This walkthrough follows a nanobody, a small single-domain antibody, as its side chains are changed against the large ribosomal subunit protein bL25 from Clostridium. The target sequence may be one domain of that protein. All structures here are computed, and every change in binding is a prediction, not a measurement.

Target: MSNLKFNVSERLSNEKAKEIRQNGQVPCVIYGVDLEEAISAKIKKTDLLNLISSNTSSSLIPLSFNGKTKTCVVKELQKDTYGKVMHVDFQAVNKSDVLKLKLPVTFFGHDNLDIKKLILETFSPELELQGVASKMPETLDFNVENLNLDDKILAKDIKLPKGISLTSDPEILLAIVANLSNAPEDSETVEAAEAIVSEEA

Starting binder: EVQLVESGGGLVQPGGSLRLSCTASGMKGIILEMGWYRQAPGNQRELAATILSRFFMFYADSVKGRFTISRDKNTVYLQMNSLKPEDTAVYYCHLELLDPDGDEEEYWGQGTQVTVSS

Co-folded model of the target and the binder:
Amino acid sequence: MSNLKFNVSERLSNEKAKEIRQNGQVPCVIYGVDLEEAISAKIKKTDLLNLISSNTSSSLIPLSFNGKTKTCVVKELQKDTYGKVMHVDFQAVNKSDVLKLKLPVTFFGHDNLDIKKLILETFSPELELQGVASKMPETLDFNVENLNLDDKILAKDIKLPKGISLTSDPEILLAIVANLSNAPEDSETVEAAEAIVSEEA
Amino acid sequence: EVQLVESGGGLVQPGGSLRLSCTASGMKGIILEMGWYRQAPGNQRELAATILSRFFMFYADSVKGRFTISRDKNTVYLQMNSLKPEDTAVYYCHLELLDPDGDEEEYWGQGTQVTVSS
Repeated sequence: MSNLKFNVSERLSNEKAKEIRQNGQVPCVIYGVDLEEAISAKIKKTDLLNLISSNTSSSLIPLSFNGKTKTCVVKELQKDTYGKVMHVDFQAVNKSDVLKLKLPVTFFGHDNLDIKKLILETFSPELELQGVASKMPETLDFNVENLNLDDKILAKDIKLPKGISLTSDPEILLAIVANLSNAPEDSETVEAAEAIVSEEA
Repeated sequence: EVQLVESGGGLVQPGGSLRLSCTASGMKGIILEMGWYRQAPGNQRELAATILSRFFMFYADSVKGRFTISRDKNTVYLQMNSLKPEDTAVYYCHLELLDPDGDEEEYWGQGTQVTVSS
């Protein structure tokens, strides 16, 4: 059984973010339950990468600071325009707290749509959920392999664990199956075709 | 050894849609991040959209609400809706691996042209 803790260390008031990053660390902040003030901290980049590789935005993560452990979620990761991770927000929570979190919807099975010359047009890829922190799903997955032209995926179509409710509008359109515009074979070989040669295959 | 197979680029009118895909193969380790960076003429390559560990999504401000990134196993998709002339660029698939020793390795595709022109 893994009982991994992720160590964060105190960020001194005179430490500049650039210096922290040059030393292989990422500035972070911890805020939330049972904290009077936000804690300014830093985390080793390697620890952050390990944390991210094994967890989702709903995962409960034990952070260690000054010998004390706080249960947190990763609230936000910030990147610059060149893809460099600049900052991490951790929100401290109790496992029994009722939380509202946004989770991405992950669609899978696209290969079957490609074979049918169909694509999945996606719109609002995140849903807001409410429930006990320890019971939040780590992922929201939807299989699109058997969908056909003009099929729609609404927020209400996503299955949720017992005790977890959707707070987003259940009629929000997440995705729709559409024709593949300017099929790849046409887009590589023609200058400006508005339609493929075979319309109804 | 590591291969990135890109598809989906092309010419489209403003307001149109395109879907990019990129499939990675031949890797050792765990896919940490996949996505696209873009480079317009005369500019530096910059992040367009990436997905870290399948769950943490990053979008450039200029594409938020119009682009949606998703990942299915070793394939990443970028759905680009409501395309604008400003989106014209070469889009490069980006792959970042975390090997078993914790070292980062990154790979780039050859790039696919997206042109939005009236």

Residues are numbered sequentially along each chain as shown, not by an antibody numbering scheme.

The starting design is modelled with its second binding loop, CDR2, laid across the target. The binder's F56 is the most embedded part, resting among the target's I52, T56, S57, V74 and L77. Beside it, the binder's L52 meets target I52, and F58 lies over target L77 and K79. The binder's S53 hydrogen-bonds to the backbone of target I52, F55 touches target T56 and T139, and M57 leans on target P104.

Charge pairs frame this greasy centre. The binder's E33, in CDR1, bridges to target K79; E104, in CDR3, bridges to target K45 and also touches L49; framework R19 pairs with target D114. The framework helps elsewhere too: the binder's L47 shares a backbone hydrogen bond with target T81, and its T68 hydrogen-bonds to target T122.

Each mutant below is built on the best design so far, called the parent. A mutation is kept only if the mutant replaces that parent.

## Mutant 1: F58W

The parent is the starting design. Its F58, in CDR2, rests on target L77 and the carbon chain of K79. The mutation swaps one aromatic ring for a larger one.

F58W is worth a look, because it is predicted to impair binding to the target. The parent stays.

The model finds no reliable placement for W58, so its new contacts can't be read. Tryptophan is bulkier than phenylalanine, and this spot may have little room for the extra size.

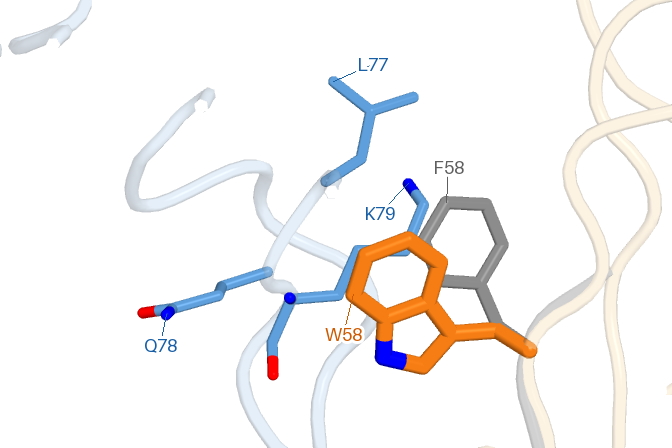
F58W in close-up, with the old side chain gray, the new one orange, and target residues L77, Q78 and K79 blue. The close-ups each come from a single predicted structure, whose polar contacts are dashed; the text counts only contacts that most of the models share.

## Mutant 2: F55W

The binder's F55, also in CDR2, touches target T56 and T139. The mutation again puts tryptophan in place of phenylalanine, three residues away.

The model says F55W strengthens the interface with the target. This predicted gain makes it the new parent.

W55 now covers target I52, N55, T56 and S57, and its side chain hydrogen-bonds to the backbone of N55. The neighbouring F56 gives up its contacts with target T56 and S57. A likely reason for the gain is the larger aromatic surface, which has more to offer this loop of the target.

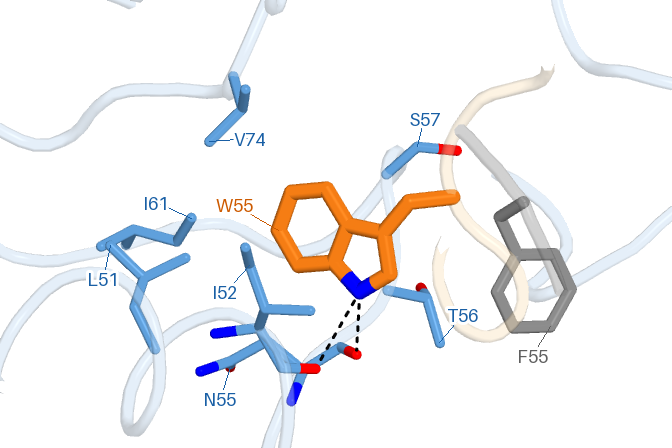
F55W beside target residues I52, N55, T56 and S57.

## Mutant 3: F58Y

Back at position 58, the parent's phenylalanine still sits on target L77 and K79. Tyrosine keeps the ring and adds one polar hydroxyl group.

The F58Y variant of the binder is predicted to engage the target far less strongly than the parent did. F58 is retained.

As with tryptophan, the new side chain has no trustworthy modelled position. The hydroxyl adds both polarity and a little bulk, and either could be unwelcome beside L77.

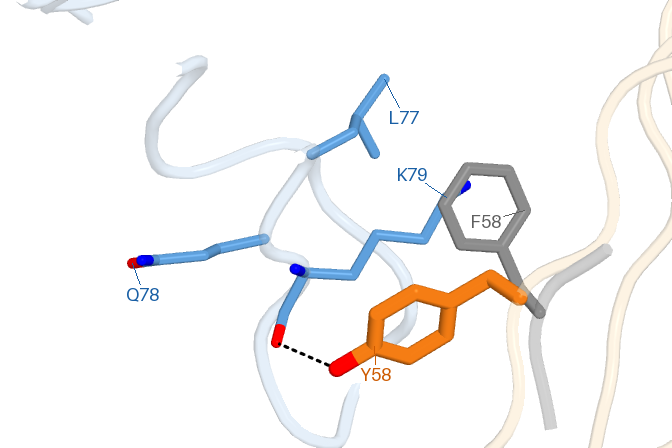
F58Y beside target residues L77, Q78 and K79.

## Mutant 4: L52D + L98I

The parent's L52, in CDR2, packs against target I52 and L77. Its L98, in CDR3, only grazes target N50 and S53. One mutation turns a greasy side chain into an acid; the other exchanges two greasy side chains of similar size.

L52D + L98I is predicted to leave the binder a weaker binder, so neither mutation is carried forward.

D52 does form a salt bridge with target K79, but the packing on I52 and L77 is gone. W55 also loses its hydrogen bond to N55 and its contacts with N55 and S57. The new charge pair may not repay the lost hydrophobic contact, though the two mutations can't be judged separately.

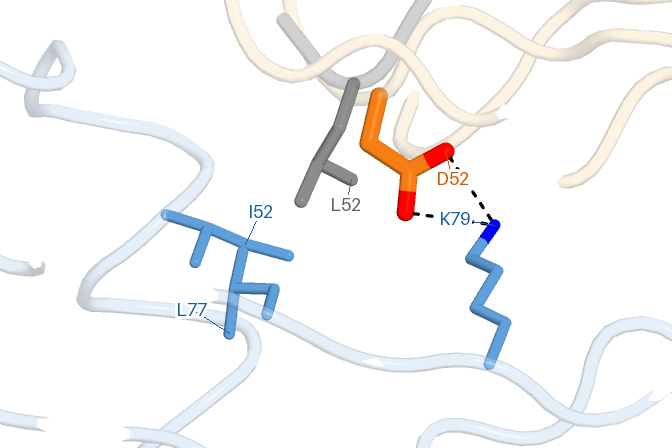
L52D, from the L52D + L98I mutant, beside target residues I52, L77 and K79.

## Mutant 5: F56L + F58Y

In the parent, F56 packs on target V74 and L77, while F58 covers L77 and K79. F56L trades an aromatic ring for a smaller greasy side chain; F58Y returns with it.

Predicted outcome of F56L + F58Y: it strongly destabilizes the complex with the target. The parent is unchanged.

Neither new side chain is placed with confidence. F58Y alone already brought a large predicted loss, so this pair says little about F56L itself.

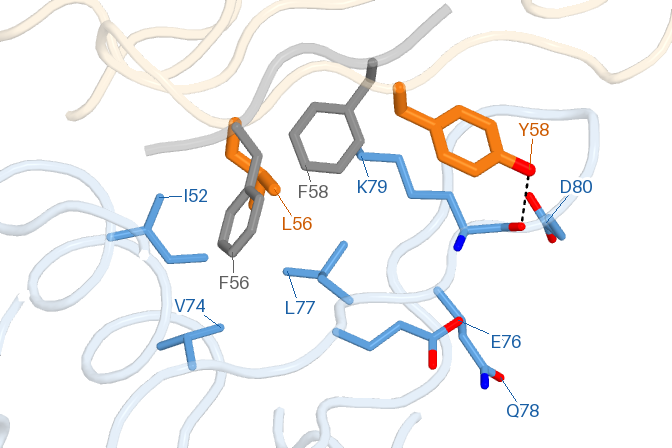
F56L + F58Y beside target residues V74, L77 and K79.

## Mutant 6: F58E

Here F58, on target L77 and K79, gives way to glutamate, a flexible acid. Target K79 carries the opposite charge, while L77 is purely hydrophobic.

F58E is worth a look, because it is predicted to impair binding to the target severely. The parent keeps its phenylalanine.

The model can't place E58 reliably, so no salt bridge with K79 can be claimed. Losing the greasy ring over L77 is a plausible cost.

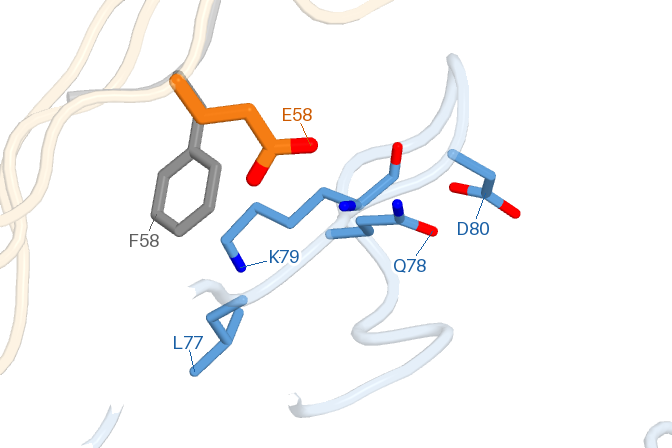
F58E, laid onto the earlier design's pose, beside target residues L77, K79 and D80.

## Mutant 7: L32A + M57K

The parent's L32, in CDR1, packs on target L49 and S53. Its M57, in CDR2, packs on target P104. Alanine shortens the first side chain; lysine brings a positive charge to the second.

The model says L32A + M57K weakens the interface with the target. Both mutations are dropped.

The whole binder shifts in its predicted position. A32 still reaches L49 but not S53, and K57 merely skims target P125. The binder's E96 gains a salt bridge with target K45, while E104 loses its contact with L49. Alanine offers less greasy surface than leucine, which may contribute, but the shift and the paired mutations prevent a clean assignment.

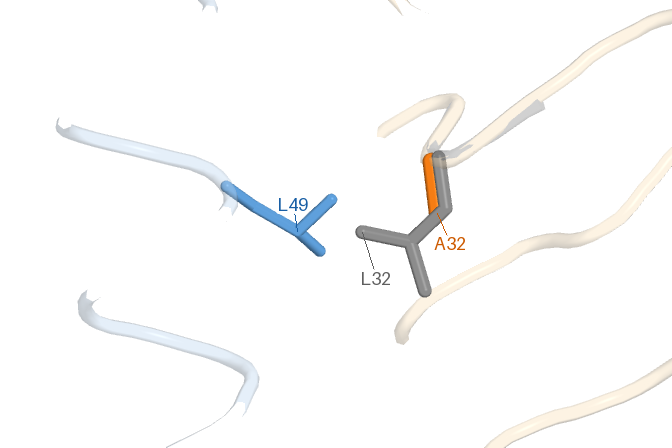
L32A, from the L32A + M57K mutant, with the old binder laid onto the new pose near target residue L49.

## Mutant 8: W55Y + Y59V

The parent's W55 covers target I52, N55, T56 and S57 and hydrogen-bonds to the N55 backbone. Its Y59 just reaches target P125. The mutations give a smaller aromatic at 55 and a small greasy residue at 59.

The W55Y + Y59V variant of the binder is predicted to engage the target about as strongly as the parent did. With no clear gain, it is not adopted.

Y55 turns to target T56, P104 and T139, V59 has no lasting contact, and F56 picks up T56 and S57 again. These new contacts may offset the lost ones. Tryptophan's exact set of contacts therefore doesn't look indispensable, with the caution that Y59V came along.

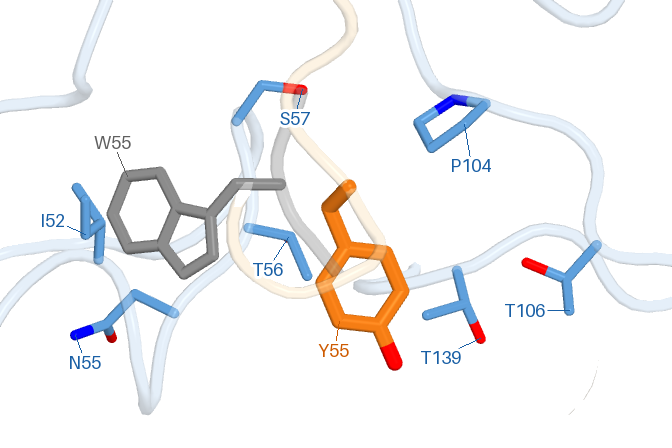
W55Y, from the W55Y + Y59V mutant, beside target residues I52, N55, T56, P104 and T139.

## Mutant 9: L52Y

The parent's L52 packs on target I52 and L77. Tyrosine is larger, aromatic and partly polar.

L52Y is predicted to leave the binder a weaker binder, and L52 stays in place.

Y52 keeps both of those contacts and adds target K79. F56 gains T56 and S57, while W55 loses S57. The contacts don't explain the predicted loss: on paper, this mutant touches the target at least as well.

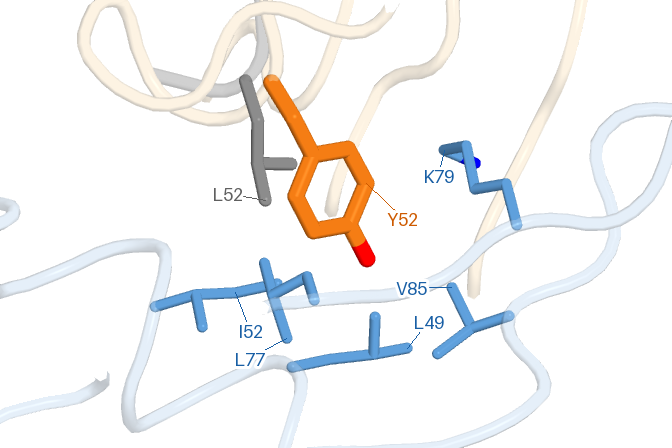
L52Y beside target residues I52, L77 and K79.

## Mutant 10: M57R

The parent's M57 packs on target P104, with the acidic E126 in the same neighbourhood. The mutation replaces a greasy side chain with a long, positively charged one.

Predicted outcome of M57R: it stabilizes the complex with the target. R57 enters the new parent.

R57 makes only light contact with target P104, V105, P125 and E126. Attraction between its positive charge and E126 may help, although no firm salt bridge appears. Lysine carried the same charge in an earlier, weaker mutant, but arrived there with L32A.

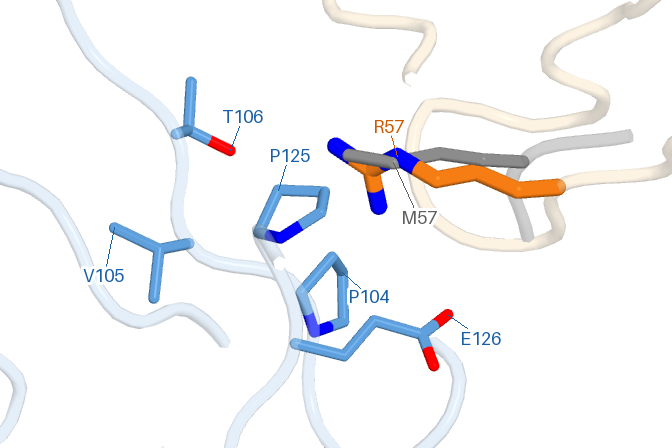
M57R beside target residues P104, V105, P125 and E126.

## Mutant 11: E96L + E106H

Both glutamates lie in CDR3, and neither has a steady contact with the target in the parent. The mutations remove two acids, leaving a greasy leucine and a histidine.

E96L + E106H is worth a look, because it is predicted to improve binding to the target. Both mutations join the parent.

L96 and H106 still don't touch the target steadily. The one recorded gain is elsewhere, where the binder's L32 again packs on target S53. The contacts don't explain the improvement, nor do they show which mutation matters.

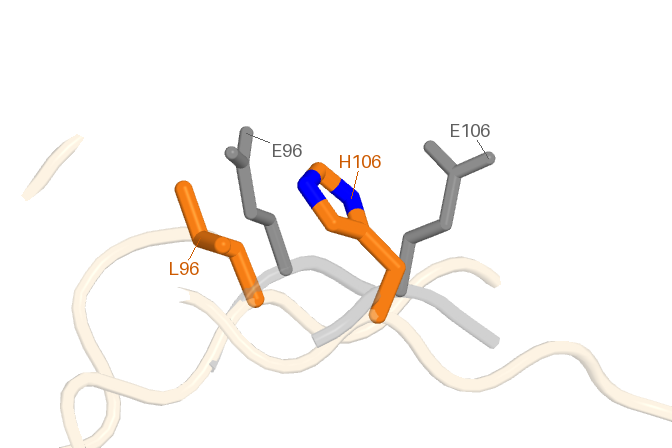
E96L + E106H in CDR3, with no target residue close enough to be drawn.

## Mutant 12: S53G + F58Y

The parent's S53 packs on target I52 and hydrogen-bonds to its backbone. F58 covers target L77, Q78 and K79. Glycine removes the serine side chain, and tyrosine comes back at 58.

The model says S53G + F58Y weakens the interface with the target. The parent remains as it was.

This time Y58 is placed: it packs on Q78 and K79 and hydrogen-bonds to the K79 backbone, but it loses L77. G53 only skims target S53. Elsewhere, L32 loses target S53 and E104 loses L49, despite new contacts from L47 to K79 and from N81 to the T122 backbone. Less greasy contact at L77 may be part of the cost, but the mutations aren't separated.

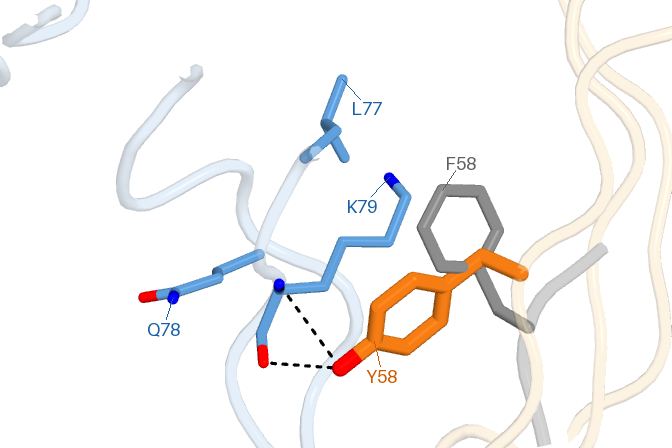
F58Y, from the S53G + F58Y mutant, beside target residues L77, Q78 and K79.

## Mutant 13: G102N

G102, in CDR3, has no steady contact with the target. Asparagine gives this position a polar side chain.

The G102N variant of the binder is predicted to engage the target about as strongly as the parent did. The glycine is kept.

N102 just grazes target N50, and the binder's framework E46 now packs on target Y82. So light a touch may simply be too little to matter.

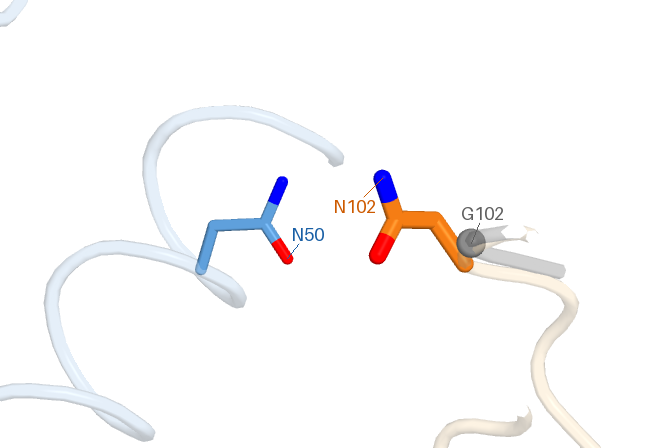
G102N beside target residue N50.

## Mutant 14: L32A + F58Y

In the parent, L32 packs on target L49 and S53, and F58 on L77, Q78 and K79. The mutations shorten the first side chain and add a hydroxyl to the second.

L32A + F58Y is predicted to leave the binder a much weaker binder. Both original residues stay.

A32 now only brushes target S53, and Y58 holds Q78 and K79 but not L77. The binder's L98 gains packing on target N50. Greasy contact shrinks at both positions, a plausible reason for the loss, though their shares are unknown.

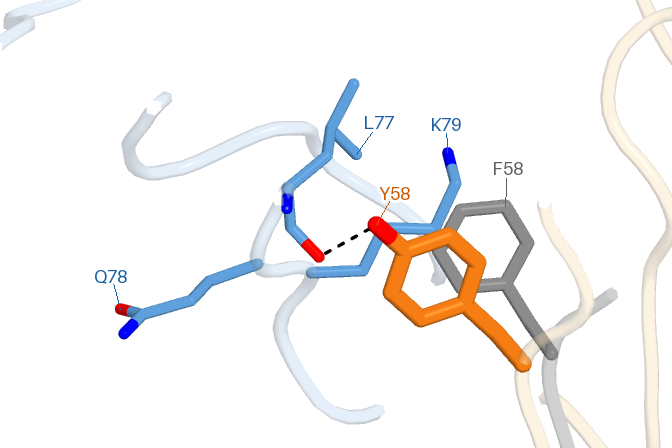
F58Y, from the L32A + F58Y mutant, beside target residues L77, Q78 and K79.

## Mutant 15: S53V + E104D

The parent's S53 packs on target I52 and hydrogen-bonds to its backbone. E104 bridges to target K45 and packs on L49. Valine removes the serine's polar group; aspartate keeps the acid on a shorter side chain.

Predicted outcome of S53V + E104D: it stabilizes the complex with the target. Both mutations are carried forward.

V53 has no steady contact, but the neighbouring R54 now hydrogen-bonds to the backbone of target S53 and packs on T56. D104 retains both the salt bridge and the L49 contact. E46 gains target Y82, while Q79 loses E121. The new R54 contacts may compensate for the lost serine ones; which mutation drives the gain remains open.

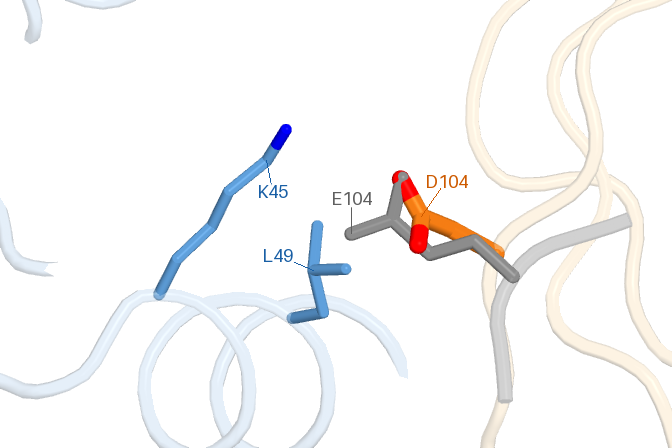
E104D, from the S53V + E104D mutant, beside target residues K45 and L49.

## The final design

The last mutant is the overall best, with a large predicted improvement over the starting design. It carries S53V, F55W, M57R, E96L, E104D and E106H.

Final binder: EVQLVESGGGLVQPGGSLRLSCTASGMKGIILEMGWYRQAPGNQRELAATILVRWFRFYADSVKGRFTISRDKNTVYLQMNSLKPEDTAVYYCHLLLLDPDGDDEHYWGQGTQVTVSS

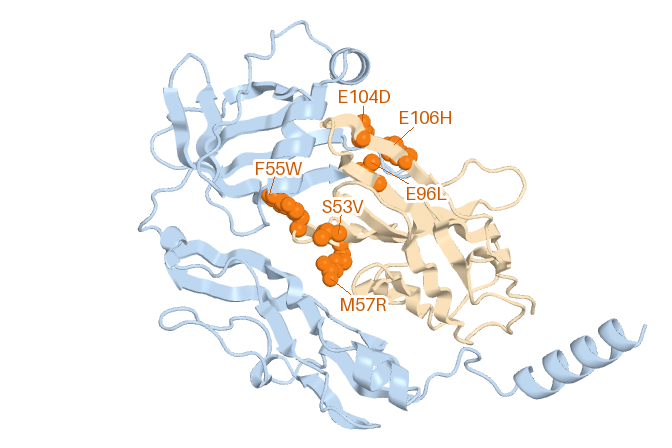
The whole final complex, with the target pale blue, the binder pale orange, and side chains that differ from the start shown as orange spheres.

## What this target wants from a binder

The predictions favor a greasy CDR2 centre. Position 58 gives the clearest lesson: keep phenylalanine over target L77 and K79. Tryptophan, tyrosine and glutamate each fare worse there alone, and tyrosine also appears in three weaker pairs. Leucine is favored at 52, facing target I52; tyrosine is worse, as is aspartate when paired with L98I. F56 fills the space by V74 and L77, but its own importance was never isolated.

At 55, a large aromatic suits the target's I52 to S57 stretch. Tryptophan improves on phenylalanine, while tyrosine, tested with Y59V, is about as good as tryptophan. At 57, arginine is favored near P125 and E126; lysine remains unresolved.

Around that centre, the predictions favor keeping acids opposite the target's lysines: E33 for K79, and a short or longer acid at 104 for K45. Leucine at 32 is a sensible choice beside L49, since both mutants with alanine there are weaker, though never alone. Valine at 53 and the loss of the acids at 96 and 106 belong to improved pairs, so their separate value is uncertain.

What to avoid, above all, is putting polarity, charge or extra bulk at 58, or giving up greasy contact at 52 to gain a salt bridge. More contacts alone are no guarantee either, as L52Y shows.